A binder for the lipocalin-like domain-containing protein from Kocuria faced a mixed surface: β-strands and adjoining loops on which leucines and a phenylalanine lay among arginines and small polar residues. The chemical problem was to cover the greasy groups without leaving the polar ones short of partners.

The target sequence was: MAISGTWVLHYSWGCTGNYGRTSFDFRAEGTFSGGGFSGSWRQLDGTLLLRFADGPAQYGGTVTGRVGTGAMSTFDGSLNGCWYLIEQGAAGSAEPSDRGADQPADVAGRRAEPGEAAPAELDAAGNRI

The starting design, a helical minibinder of 75 residues, was: NLFLELMKIGAKYGIDAFKKAAKKYKKDKKFLKKAVKFAELWLELLEKEDKDDKKVKKEKKTYKSVKNVLVDLLQ

Modelled complex:
């Protein structure tokens, strides 16, 4: 099934484990919006691509059931990050528990390279805040 | 996602670096076919954007070049 409805994006530039969060509404025509952002998406065989209208970020990953995970970069490759999506109403842990390691470890297993710039505060679209 | 990791190389270090990295997957035709489809999907996303936008033009050029390299490896 194609992604649809409201999902919460969690994004961590540099894959540091410090996640920003925003909600998107995904529409059947291949657009999304929410949190002051908009853009377009395409999906093939569980793979999801996101392109933001107003920023350099390019997201790609895999959606299985009510969860998506993946990586993003700015188009020029200068900044990198990790993300995950959770469908609104999925049994999200409102409990930041020891089990949070399952999510952060799955997504944040990749560390920023030592030579990468420490992530400035960036929004989901990759713009400096 | 292996395709995104490969694309970072092309975006950051250019098409020659992408070609070297992609050659590792020359025998993985299933992956290469998926990677071509990814490049095609991204180009479809860009066709809906403002064609006079400098960022869009640069993205199109990069993904077209990447697609060509991947198609070449499939042969």

All structures and binding effects here were model predictions, and experiments might show otherwise.

## Variant 1

Phe38Ile, in the binder's helix 3, was predicted to boost binding. Phenylalanine had rested against target Thr47 and Leu49, whereas isoleucine met only Leu49, suggesting that fit mattered more than reach. This variant became the current lead.

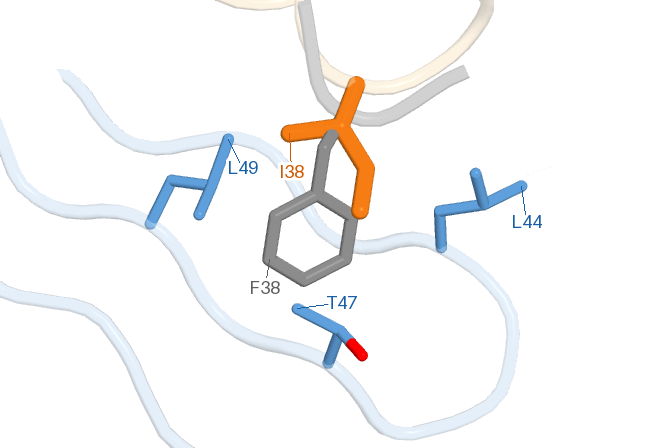
Phe38Ile is shown by target Leu44, Thr47 and Leu49, with the old side chain gray, the new orange and the target blue. These views use one predicted model apiece and draw its polar contacts as dashes; the text goes by what most predictions agree on, which may be fewer bonds.

## Variant 2

Glu44Tyr diminished predicted binding and was dropped. The helix 3 glutamate had formed a salt bridge with target Arg42, which neutral tyrosine could not reproduce. The variant's placement was too uncertain to assign new contacts.

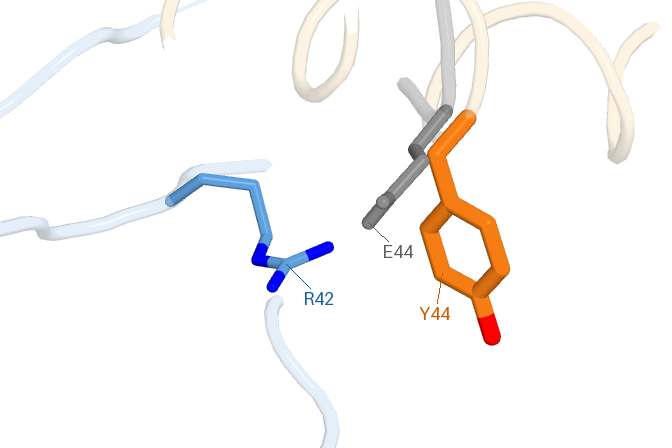
Glu44Tyr is overlaid on the earlier design's pose beside target Arg42.

## Variant 3

Together, Trp42Ala and Leu45Val were predicted to diminish binding greatly. From helix 3, tryptophan had covered target Leu49, Leu50, Arg51 and Gln58, and leucine had spanned target Ser40, Trp41, Arg42 and Arg51. No reliable arrangement emerged, probably because shrinking both removed too much buried surface. Neither change was kept.

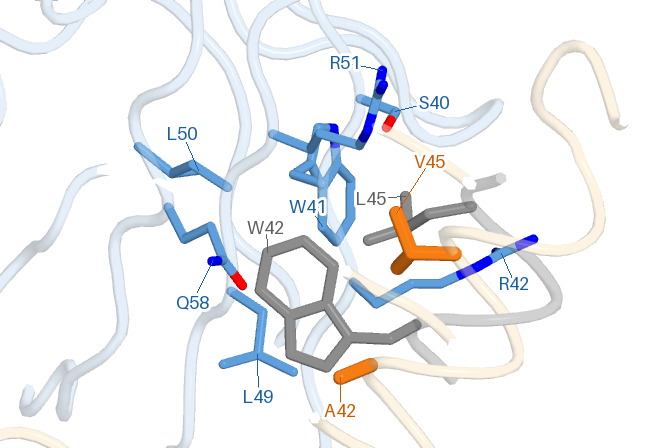
Trp42Ala and Leu45Val appear with target Arg42, Leu49 and Arg51.

## Variant 4

Leu45Tyr with Glu49Phe sharply diminished predicted binding, so the current lead stood. Binder Leu45 and the loop residue Glu49 had both touched target Arg51. Two aromatic rings may have crowded that area, although the complex could not be modelled with confidence.

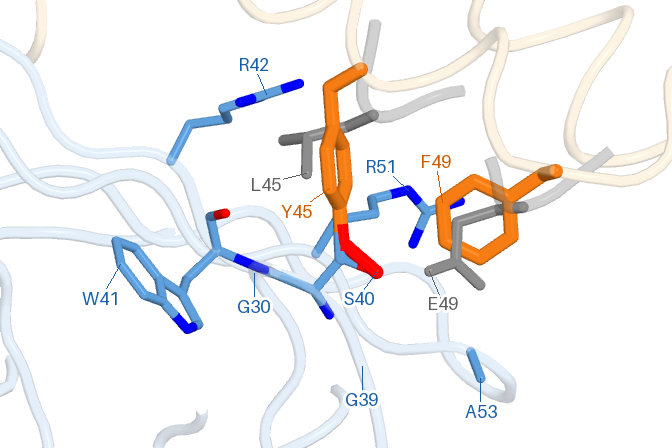
Leu45Tyr and Glu49Phe are drawn with target Ser40, Arg42 and Arg51.

## Variant 5

Glu49Phe alone was predicted to diminish binding and was discarded. It removed a negative charge beside target Arg51 and left the binder's position uncertain. The milder loss implied that Leu45Tyr had added harm in the preceding pair.

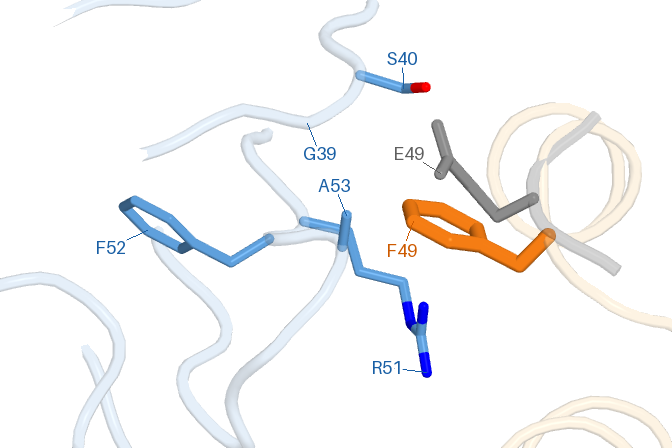
Glu49Phe is shown near target Ser40, Arg51 and Phe52.

## Variant 6

Asn1Leu left predicted binding essentially unchanged and was not adopted. At the binder's amino terminus, asparagine had grazed target Gly61, while leucine settled against target Gly60, apparently to little benefit.

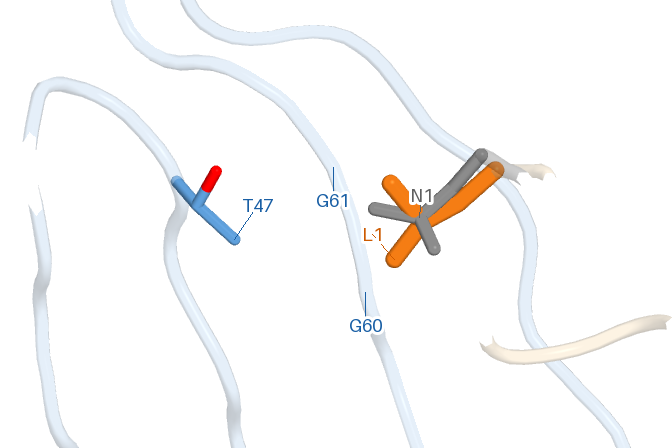
Asn1Leu appears beside target Gly60 and Gly61.

## Variant 7

Leu45Ile and Glu49Ser were jointly predicted to boost binding, and both entered the current lead. Isoleucine retained target Ser40, Arg42 and Arg51 but lost Trp41. Serine hydrogen-bonded to target Arg51, against which glutamate had merely rested. A branched hydrocarbon and a small polar neighbor plausibly suited this patch, though their contributions could not be separated.

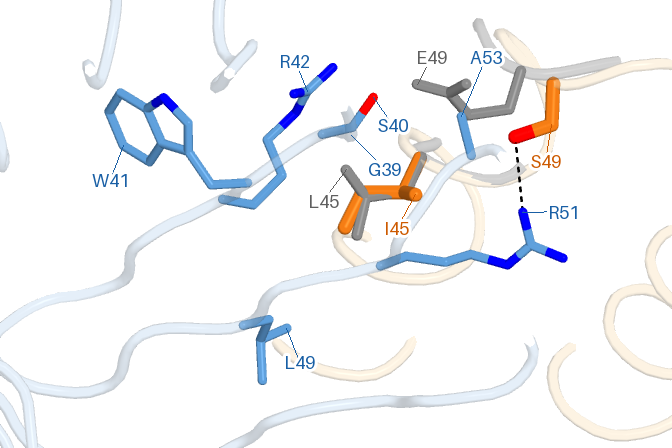
Leu45Ile and Glu49Ser are shown with target Ser40, Arg42 and Arg51.

## Variant 8

Combining Trp42Tyr with Lys48Phe diminished predicted binding severely, and both were rejected. Tyrosine may have been too small to replace tryptophan across target Leu49, Leu50, Arg51 and Gln58. Phenylalanine removed a positive charge near target Arg42 but offered no hydrogen bonds. No dependable pose resulted, and either helix 3 change could have been responsible.

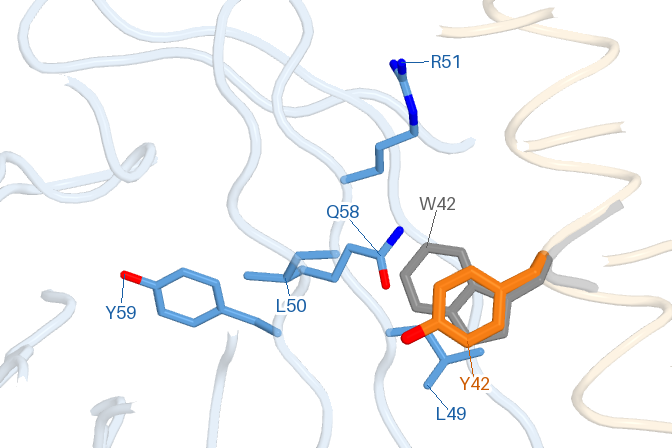
Trp42Tyr is drawn with target Leu49, Arg51 and Gln58.

## Variant 9

Ala11Met in helix 1 and Lys58Val in helix 4 were together predicted to diminish binding. Both original residues had contacted target Phe75; methionine still did, but valine scarcely reached it. Binder Glu59 also lost its hydrogen bond to target Gln58. New polar contacts, including a salt bridge from binder Lys51 to target Asp54, apparently did not compensate, and the pair was dropped.

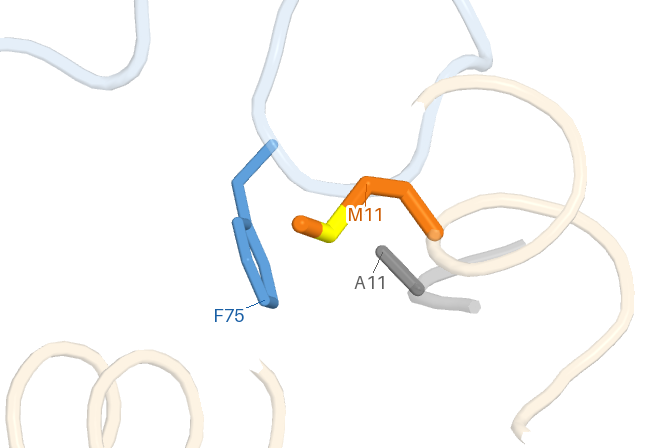
Ala11Met appears next to target Phe75.

## Variant 10

With Thr62Ala, in helix 4, predicted binding diminished, so threonine stayed. Alanine still touched target Phe75, but binder Ala11 and Tyr63 lost that ring, and binder Glu59 lost its bond to target Gln58. Threonine's bulk may have helped organize these contacts.

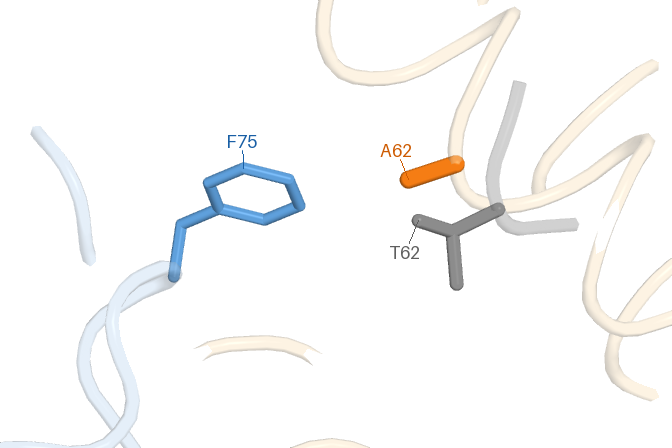
Thr62Ala is shown against target Phe75.

## Variant 11

Lys8Asn, in helix 1, was predicted to boost binding and was carried forward. Lysine had hydrogen-bonded to target Asn80. Asparagine instead bonded to target Ser73 and the backbone of Thr74 and Phe75, while nestling against Asp76 and Gly77. Its short amide, both donor and acceptor, seemed to match this loop well enough to outweigh contacts lost by binder Lys58 and Glu59.

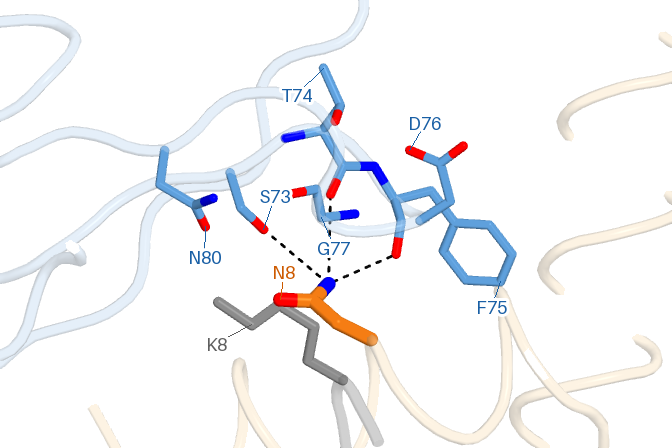
Lys8Asn is drawn with target Ser73 through Gly77 and Asn80.

## Variant 12

Leu4Met diminished predicted binding, leaving the current lead in place. This helix 1 side chain moved from target Ala71 and Met72 to Gln58, Tyr59 and Gly60. Meanwhile binder Asn8 lost its backbone hydrogen bonds to the target loop, a likely source of the penalty.

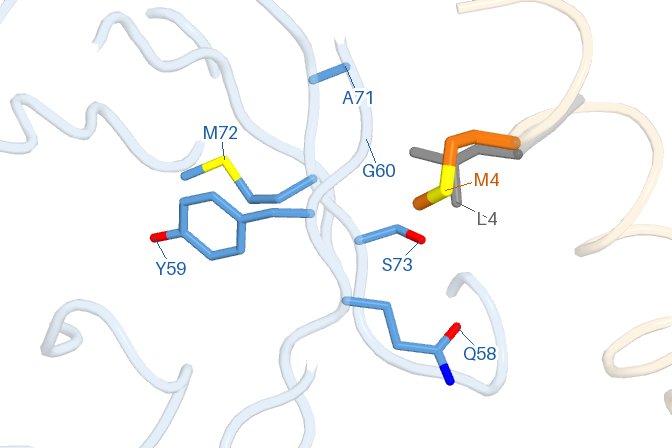
Leu4Met appears among target Gln58, Tyr59, Gly60, Ala71 and Met72.

## Variant 13

Asn1Met plus Lys48Gln was predicted to boost binding, giving a new current lead. Methionine lay against target Gly60, which asparagine had only brushed. Glutamine replaced a like charge near target Arg42 with hydrogen bonds to that arginine, Ser40 and the Glu29 backbone. Relief of repulsion was a plausible explanation, but neither change was tested alone.

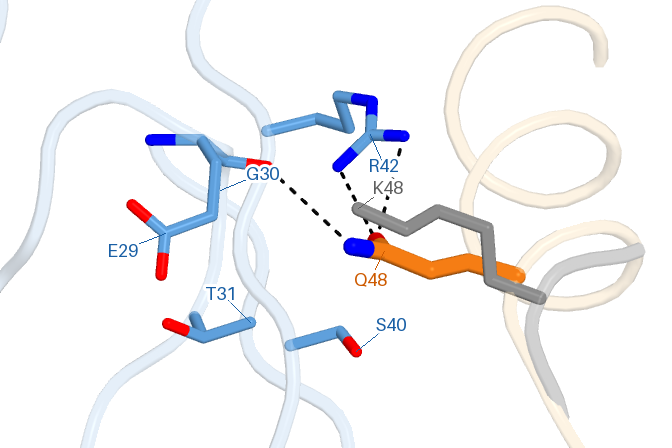
Lys48Gln is shown with target Glu29, Ser40 and Arg42.

## Variant 14

Gln48Tyr and Ser49Tyr together greatly diminished predicted binding and were set aside. Binder Tyr48 kept glutamine's bonds to target Glu29 and Arg42, though not to Ser40. Binder Tyr49 bonded to target Ser40 and the Arg51 backbone, where serine had made only glancing contact with Arg51. Binder Ile38 lost target Leu49, but the contacts did not readily explain so large a decline.

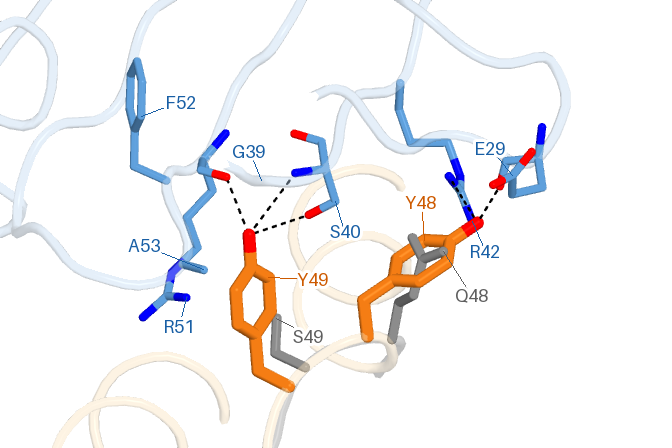
Gln48Tyr and Ser49Tyr appear with target Glu29, Ser40, Arg42 and Arg51.

## Variant 15

Leu2Ile with Leu4Met was predicted to boost binding, and both joined the current lead. Binder position 2, in the terminal loop, had no persistent target contact before or after. Methionine this time kept target Ala71 and Met72 and added Tyr59 and Ser73, while binder Met7 gained target Phe75. The contrast with variant 12 could have reflected Leu2Ile or the changes adopted in between.

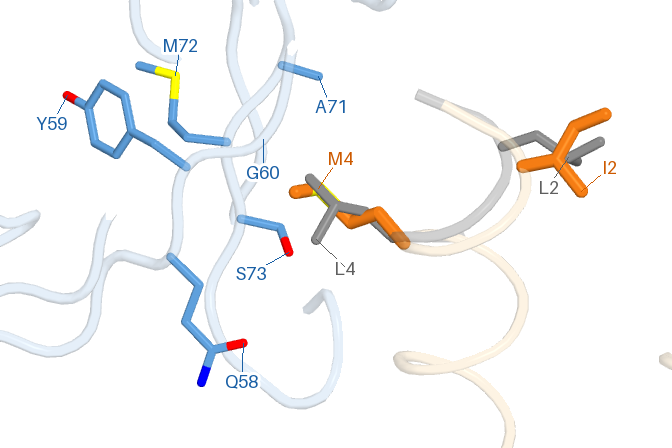
Leu2Ile and Leu4Met are drawn with target Tyr59, Ala71, Met72 and Ser73.

## Variant 16

For Leu41Val, in helix 3, the prediction was diminished binding, and leucine was retained. Valine kept target Arg42 and Leu49 but fell short of Leu44. Binder Ile45 and Gln48 also lost contacts, suggesting that leucine's length helped seat the helix.

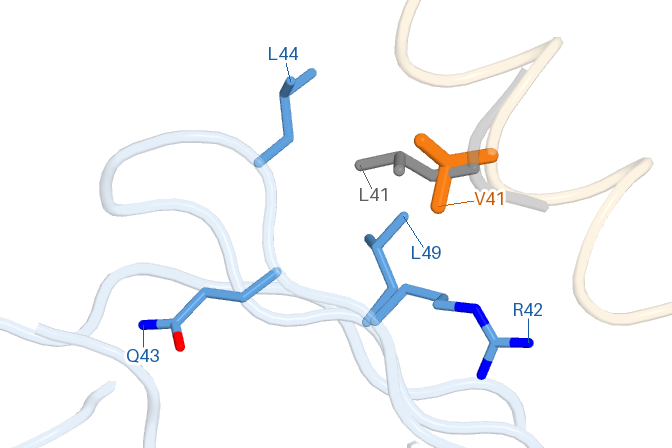
Leu41Val is shown by target Arg42, Leu44 and Leu49.

## Variant 17

Glu59Arg, in helix 4, was predicted to diminish binding steeply and was rejected. Arginine preserved contact with target Phe75 but lost the salt bridge to target Arg51 and the hydrogen bond to target Gln58. Charge reversal probably turned attraction into repulsion; binder Met4 also shifted away from target Ala71, Met72 and Ser73.

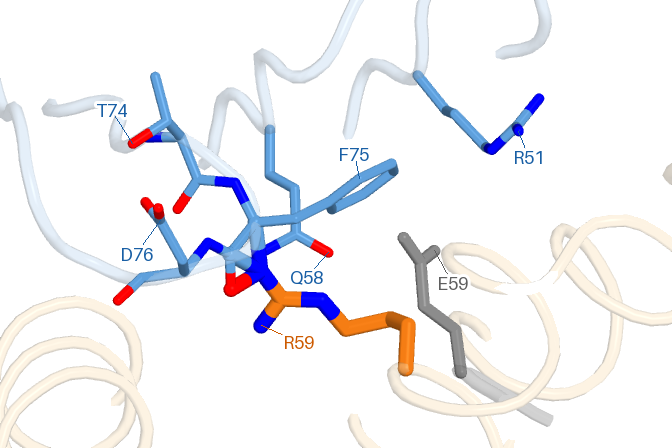
Glu59Arg appears with target Arg51, Gln58 and Phe75.

## The resulting design

Variant 15 was the best overall, with predicted binding far better than the starting design's. It carried Asn1Met, Leu2Ile, Leu4Met, Lys8Asn, Phe38Ile, Leu45Ile, Lys48Gln and Glu49Ser.

Its sequence was: MIFMELMNIGAKYGIDAFKKAAKKYKKDKKFLKKAVKIAELWLEILEQSDKDDKKVKKEKKTYKSVKNVLVDLLQ

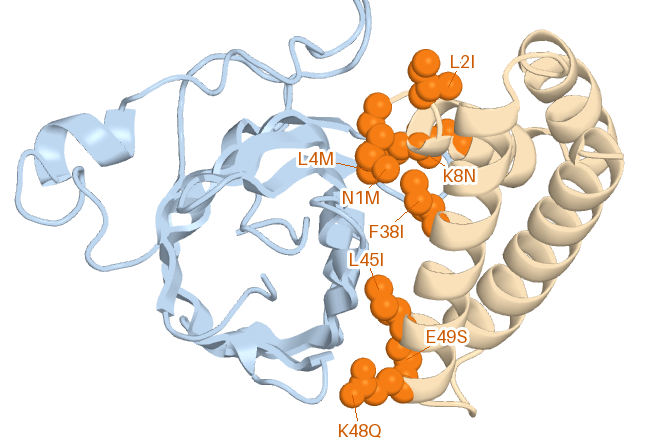
The final complex is shown with the target pale blue, the binder pale orange and side chains differing from the start as orange spheres.

The predictions favored a hydrophobic face on helix 3, with binder Ile38, Leu41, Trp42 and Ile45 covering target Leu49 and the nearby arginines. Around it, they favored polar partners: binder Glu44 and Gln48 for target Arg42, and binder Glu59 and a small Ser49 near target Arg51. At the target's Phe75 loop, they preferred a short amide at binder position 8 and threonine over alanine at 62, while methionine at 4 depended on context.

They disfavored trimming the hydrophobic face, losing either salt-bridging glutamate, and placing aromatic rings at binder positions 44 and 49 or, judging only from paired changes, 45 and 48.